Biochemist: The target is a hemerythrin-like domain-containing protein from Archangiaceae.

Its sequence is: MGPFEMLSGKQRELLACFEALAPGEDGLPPPGRVEEMLEELWLHVRLTERHLQPLVVRVEGQARALQEAEVLLAMHELMAELEWFPRGSLEWQVRLMALEDAALAHVRSLELQLFPRFAEALDAREQSDLVRGVAATREELWMEMRRSQSVFRALDQTDSCLI

The starting minibinder is: NPFEGLTDDEKRREARGAQIFQAAAIEQLEVWLEMYRATGDEDWARLARKPHDAAERFSKRSPAPEVKRRQRRIDELMRQIDEAVAA

Predicted starting complex, target first:
């Protein structure tokens, strides 16, 4: 399996997280689904910054790479801002919708515009190195998230996870 | 005290938001310092100012010691980037 097929598979998992956020009869996403989506999105954005931004420079040039970096920054800002407001407030819902819209557009841009160019530009060794690099970075970031005193650690401390 | 009047829950939310952004900013600054060193292109160093300034704004909303510690790390990374450009 090549790196871009692997990454597309991970992006479909992320898209499934967004579909799971669809409001129920009460108008809000189910509890826990937003946190799961945020964990996956955060990992995706960090992997993209580490491993794909250099490739954007290589195949699309500096101006496009800086544009993509700003898209990722805006998503980080929205993720942080979601913590400012009570769950379900208007301000929270607006930011969640904006984050979903930004993330979906970003994933589509990667798959339709960038991945085909990356696949053409990288030789077999470079693609193999990318697969290993992404896997290693994901493990590192997951371990960092588990050790952190961040919101993700607070999610692990909820009383509903093991009961 | 500029934090007088915040509930404990509001303080926790502000600290969580700051830390989420700060974790990302640390990675962004590390990666973009590497991109600058590899390419010599000062646009990476210029871009680094954006997450640094945003992290500073988020950090000012929280007095939490862990937010201050992370902000010191981010300020140090920005200093390293500025020194690399000046060299």
């Amino acid at each position: 399996m090549g790196p871009f097929e692997m990454l597309s598979g991970k992006q479909r998992e992320l898209l499934a997280c967004f579909e799971a956020l669809a409001p129920g009869e009460d108008g809000l996403p189910p509890p826990g689904r937003v946190e799961e989506m945020l964990e996956e999105l955060w990992l995706h954005v960090r992997l993209t910054e580490r491993h794909l931004q250099p490739l954007v420079v290589r195949v699309e040039g500096q101006a496009r790479a800086l544009q993509e970096a700003e898209v990722l920054l805006a998503m980080h800002e929205l993720m942080a801002e979601l913590e400012w407001f009570p769950r379900g407030s208007l301000e929270w819902q607006v930011r969640l919708m904006a984050l979903e819209d930004a993330a979906l557009a970003h994933v589509r841009s990667l798959e339709l515009q960038l991945f085909p160019r990356f696949a053409e530009a990288l030789d077999a060794r470079e693609q193999s190195d990318l697969v290993r690099g992404v896997a290693a970075t994901r493990e590192e970031l997951w371990m960092e998230m588990r050790r952190s005193q961040s919101v993700f650690r607070a999610l692990d401390q909820t009383d509903s996870c093991l009961i | 005290n500029p934090f007088e009047g915040l509930t404990d829950d509001e303080k926790r939310r502000e600290a969580r938001g700051a830390q989420i952004f700060q974790a990302a900013a640390i990675e962004q600054l590390e990666v973009w310092l590497e991109m600058y060193r590899a390419t010599g292109d000062e646009d990476w160093a210029r871009l680094a100012r954006k997450p640094h300034d945003a992290a500073e704004r988020f950090s000012k909303r929280s007095p939490a010691p862990e937010v201050k510690r992370r902000q010191r790390r981010i300020d140090e990374l920005m200093r390293q980037i500025d020194e690399a450009v000046a060299a």

Structural biologist: All structures and binding outcomes here are predictions, with no experiment behind them.

Biochemist: What does W44->V do in the binder's second helix?

Structural biologist: It scores far below the starting sequence. Tryptophan hydrogen-bonds to target Q62 and rests against Q62, A65 and L66, whereas valine hardly reaches Q62. The smaller side chain probably leaves that patch poorly covered in this pose. The start remains the parent sequence, the best design so far.

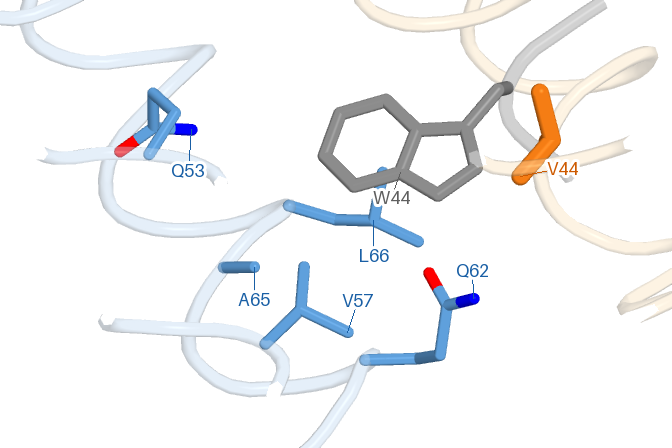
W44->V near target Q62, A65 and L66, with the old side chain gray, the new one orange and target residues blue. These views use one predicted model apiece and draw its polar contacts as dashes; the text counts only contacts that most of the models share.

Biochemist: What about R16->E + E27->K, in the first helix?

Structural biologist: Predicted binding is greatly reduced. In the parent sequence, R16 lies against target E83, and E27 forms salt bridges with target R46 and R50. The variant has no reliable pose. Both reversals would bring like charges together, so either could be responsible.

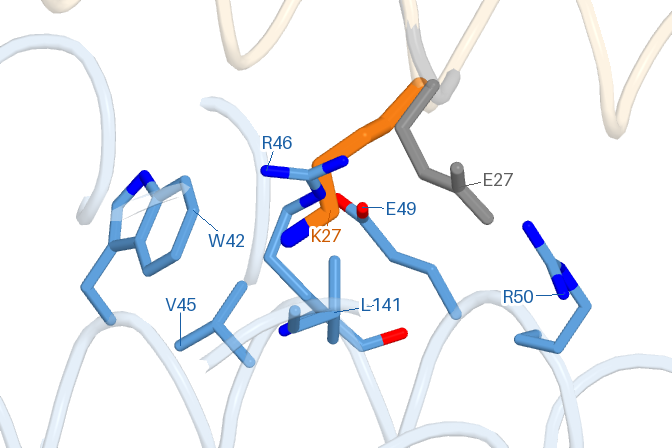
E27->K, overlaid on the parent sequence's pose, near target R46 and R50.

Biochemist: And R13->D, in the same helix?

Structural biologist: It is predicted to be very harmful. Arginine sits against target E83, and with aspartate the binder cannot be placed with confidence. Repulsion between the two carboxylates is a likely cause.

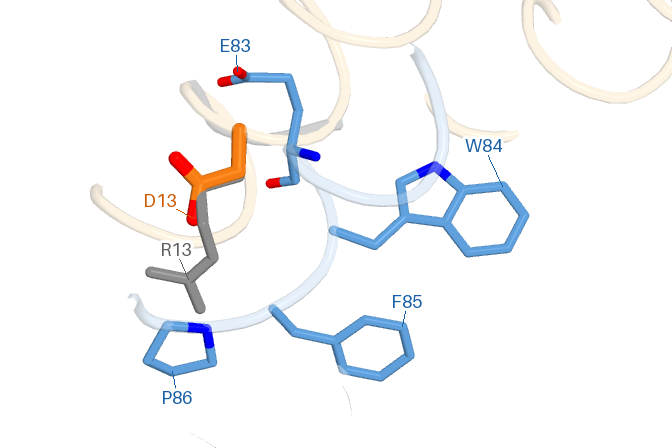
R13->D, overlaid on the parent sequence's pose, beside target E83 and W84.

Biochemist: How does W32->Y fare, further along that helix?

Structural biologist: It scores above the parent sequence and is carried forward. Both aromatic rings lean on target A69, so the contacts do not explain the gain.

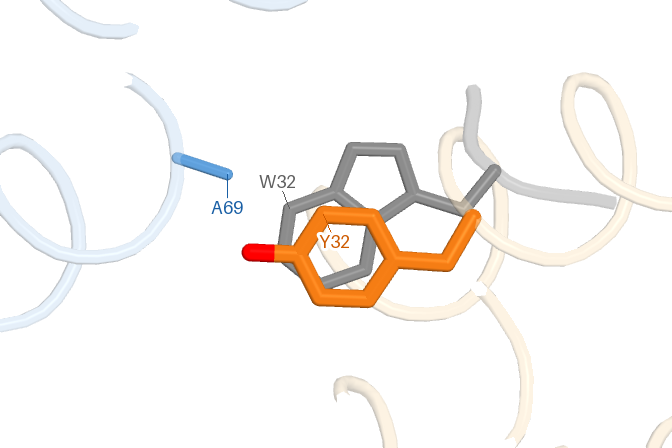
W32->Y beside target A69.

Biochemist: What happens with E14->V + W44->L?

Structural biologist: The pair is predicted to impair binding severely. V14, in the first helix, makes fuller contact with target W84 than glutamate does. However, L44 gives up the hydrogen bond to target Q62 and the packing against A65 and L66, and binder Y32 leaves target A69. This resembles the earlier loss of W44, though the two mutations are not separated.

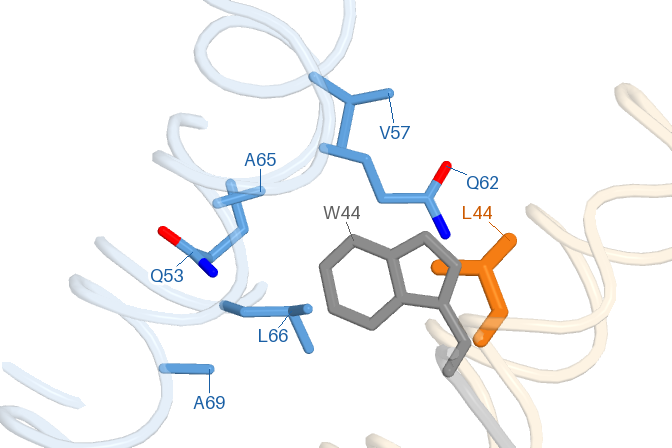
W44->L near target Q62, A65 and L66.

Biochemist: And I20->R + W44->V?

Structural biologist: Predicted binding is greatly improved, and both mutations enter the parent sequence. In the first helix, I20 touches target A80, E83, V151 and F152. The pose shifts, and R20 instead forms a salt bridge with target E39, makes a backbone hydrogen bond with W42, and lies against W42 and M145. Arginine suits such a mixed surface, having a long nonpolar stem and a charged tip.

Binder V44 now meets target L66, while binder R12 pairs with target D156 and binder A15 reaches target F152. Since W44->V alone scores poorly in the starting sequence, R20 plausibly drives the gain, but it is not tried by itself.

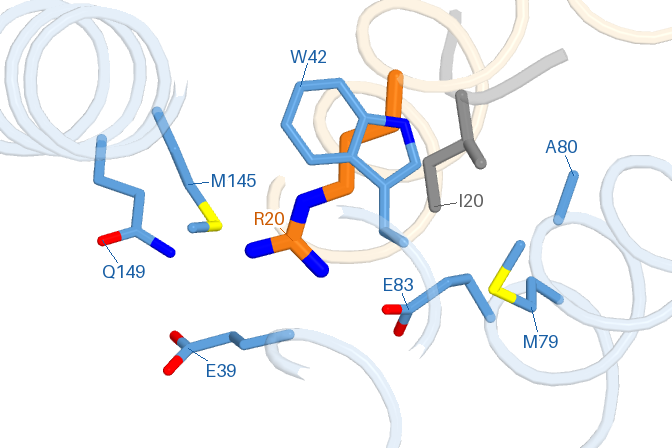
I20->R among target E39, W42, E83 and M145.

Biochemist: What comes of R16->N + R20->Y?

Structural biologist: That design scores far below the parent sequence and has no dependable pose. It removes the arginine that bridges target E35 and E83, along with the one that bridges target E39. Neutral replacements cannot form those salt bridges, which suggests this acidic region favors positive partners.

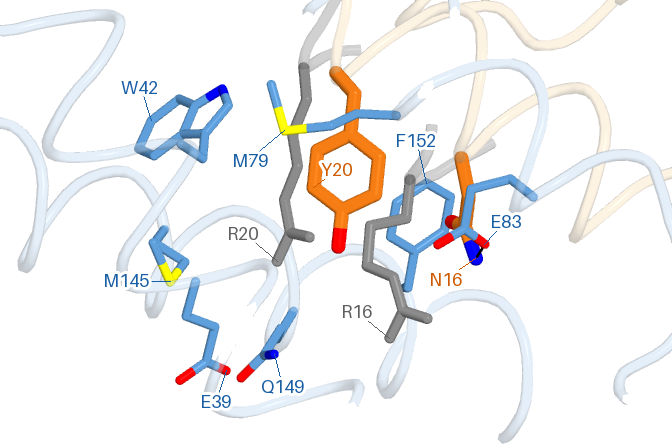
R16->N + R20->Y near target E39, W42 and E83.

Biochemist: How about A23->E + R46->D, in the binder's first and second helices?

Structural biologist: Predicted binding falls sharply. A23 only grazes target W42, R46 and E144, while E23 finds no lasting partner, and binder position 46 has none before or after. The pose shifts, breaking the salt bridges from binder R12 and R20. The added negative charge may act indirectly, but local contacts leave the cause unclear.

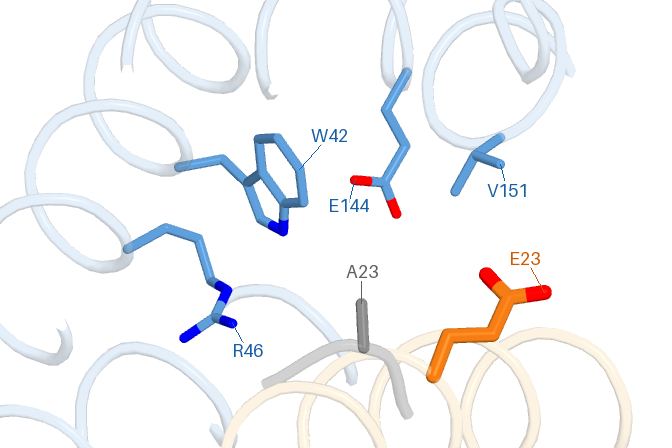
A23->E near target W42, R46 and E144.

Biochemist: What does R61->Y do in the second helix?

Structural biologist: It is predicted to be harmful. Arginine lies against target W84, whereas tyrosine makes no consistent contact, and binder E14 also loses its packing there. A flexible, positive side chain may fit against that indole ring more easily than a rigid aromatic one.

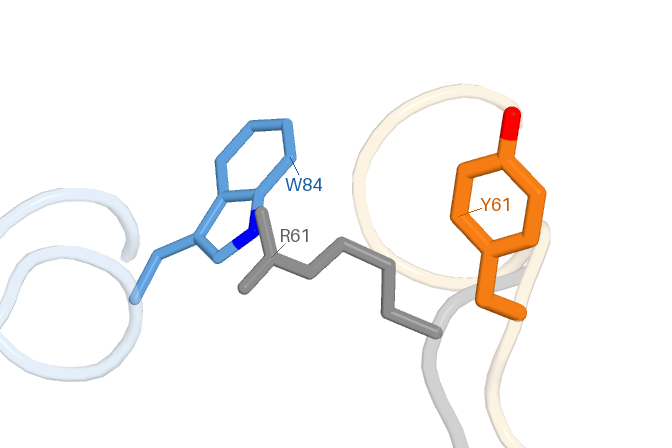
R61->Y beside target W84.

Biochemist: And F21->I + F58->L?

Structural biologist: Together they are predicted to impair binding greatly. F21, in the first helix, covers target L73, H76, E77 and A80, and isoleucine loses L73. F58, in the second, covers target E77, A80, E81 and W84, and leucine loses E77. Binder R20 also parts from target E39 and M145. The broad rings probably fill this surface better, though I cannot say which matters more.

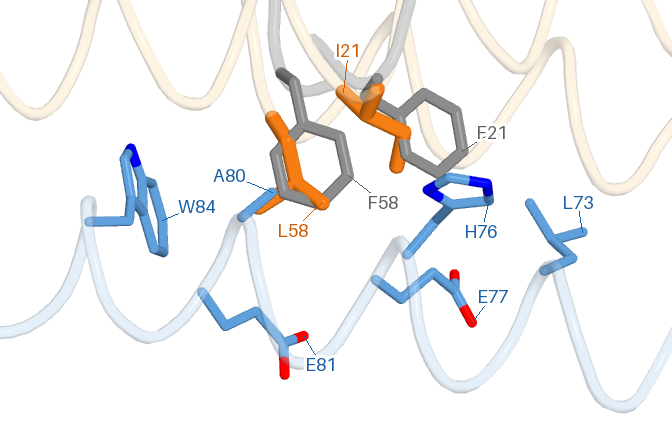
F21->I + F58->L against target L73, E77, A80 and W84.

Biochemist: What about D43->W + R61->Y, both in the second helix?

Structural biologist: This scores far below the parent sequence, with no trustworthy placement of the binder. Beforehand, D43 just brushes target L66 and R61 rests on target W84. R61->Y alone costs less, so the bulky tryptophan seems to add a penalty.

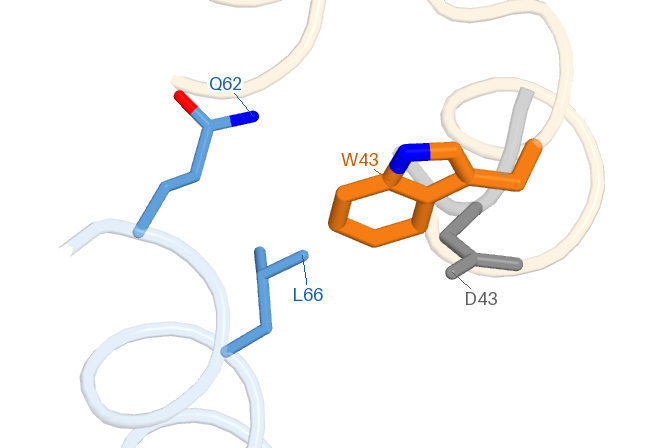
D43->W, overlaid on the parent sequence's pose, near target Q62 and L66.

Biochemist: How does D41->E fare, in the loop between the first two helices?

Structural biologist: Predicted binding is reduced. Aspartate hydrogen-bonds to target Q62, but glutamate holds no stable contact. Nearby, binder V44 and L47 lose target L66 and E70, respectively. The charge is the same, so the extra methylene probably spoils the geometry.

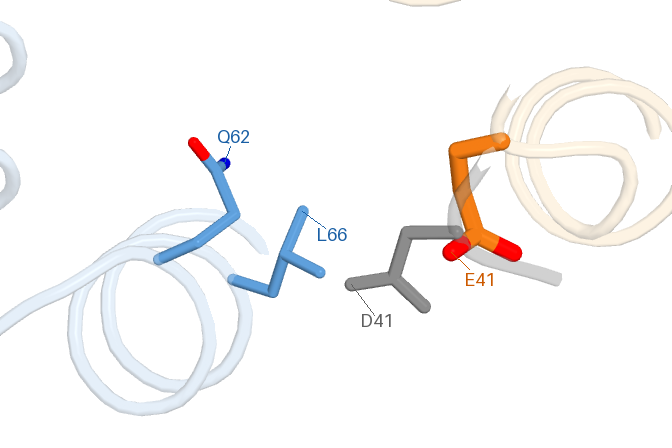
D41->E near target Q62 and L66.

Biochemist: And G17->R + A24->Y, in the first helix?

Structural biologist: They are predicted to be very harmful. Where glycine scarcely meets the target, R17 hydrogen-bonds to the backbone of target E83. Y24 keeps alanine's contact with target H76, adds L73 and hydrogen-bonds to E49. Yet the pose shifts, and binder R12, R13 and E14 lose their respective contacts with target D156, E83 and W84. The added bulk may gain local contacts at the expense of the overall fit.

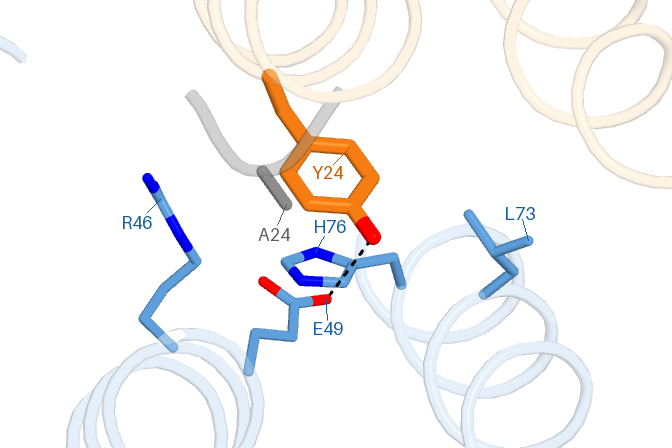
A24->Y among target E49, L73 and H76.

Biochemist: What happens with A23->L + E27->S?

Structural biologist: The design scores far below the parent sequence. L23, like alanine, only skims the target, now at S148. S27 offers a hydrogen bond to target R46 in place of salt bridges to R46 and R50. The pose moves, and bridges to target E35 and E39 also go. Losing the acid at binder position 27 is a plausible cause, though not an isolated one.

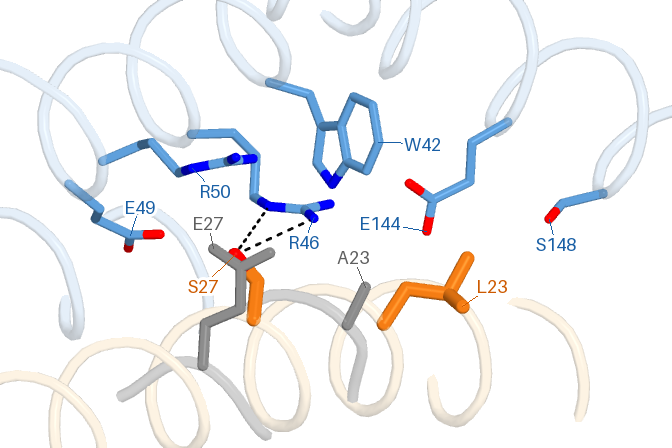
A23->L + E27->S near target R46, R50 and S148.

Biochemist: What does A15->E do in the first helix?

Structural biologist: It is predicted to be harmless, scoring about level with the parent sequence, which keeps alanine. A15 sits against target F152 and glutamate makes only glancing contact, so that packing appears dispensable.

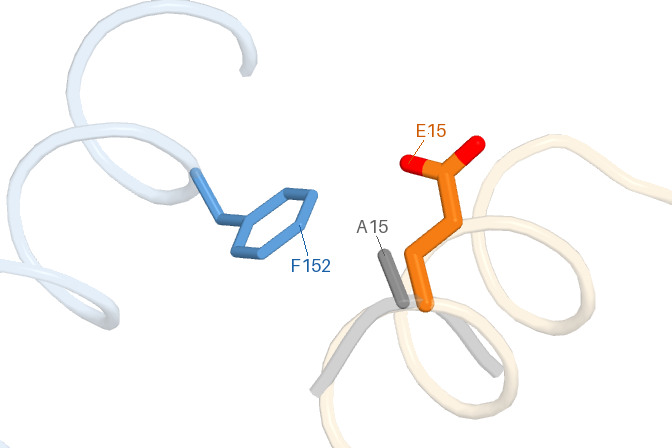
A15->E beside target F152.

Biochemist: And E14->R + P51->V?

Structural biologist: The pair is predicted to improve binding and is carried forward. R14 only brushes target E83 and W84, whereas E14 rests against W84. V51 touches target L73, as proline does. Elsewhere, binder R57 gains a salt bridge to target E77, and binder Q28 trades its hydrogen bond with target E49 for packing. Removing proline may steady the second helix, and arginine may suit the acidic surroundings, but neither mutation can take sole credit.

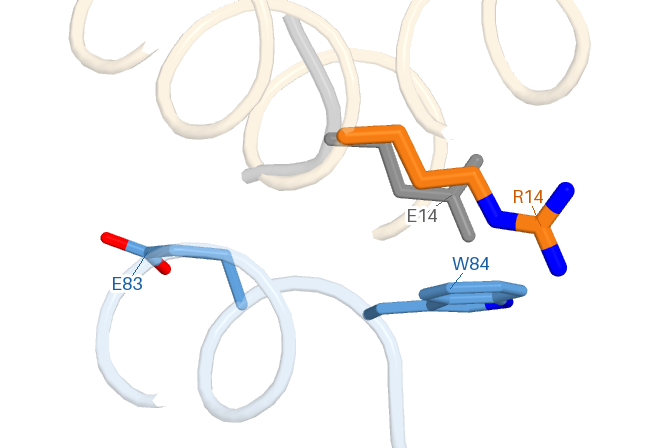
E14->R near target E83 and W84.

Biochemist: Which design comes out best overall?

Structural biologist: The one carrying E14->R + I20->R + W32->Y + W44->V + P51->V. It scores far above the start, and its interface is predicted with confidence.

Its sequence is: NPFEGLTDDEKRRRARGAQRFQAAAIEQLEVYLEMYRATGDEDVARLARKVHDAAERFSKRSPAPEVKRRQRRIDELMRQIDEAVAA

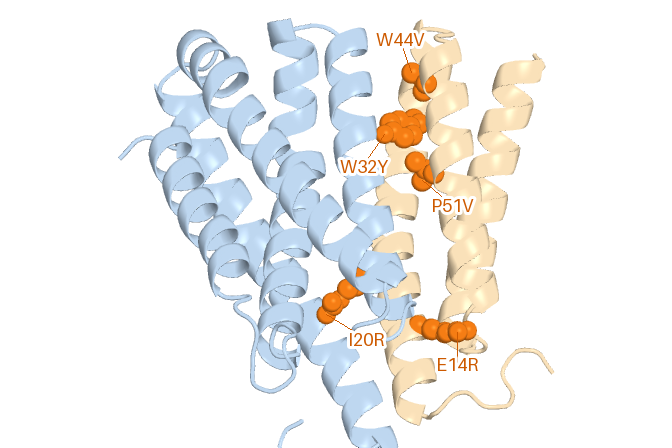
The final complex, with the target pale blue, the binder pale orange and side chains that differ from the start as orange spheres.

Biochemist: So what does this target want from a binder?

Structural biologist: The predictions favor two helices presenting an aromatic center flanked by complementary charges. Binder F21 and F58 cover the target helix from L73 to W84. Arginines face the acidic surface: in the best design, binder R12 pairs with target D156, R16 with target E35 and E83, and R57 with target E77 and E81. Binder R13 contacts target E83, and binder R20 now bridges to that same residue while lying against target W42 and M145. Also favored are glutamate at binder position 27 for target R46 and R50, a short aspartate at 41 for target Q62, and arginine at 61 for target W84. Tyrosine is preferred to tryptophan at binder position 32.

The predictions disfavor designs that reverse or neutralize those charges, shrink both phenylalanines, or add bulk at binder positions 17 and 24 together. A small residue at binder position 44 scores well only alongside R20, in the shifted pose, so trimming that tryptophan on its own is best avoided.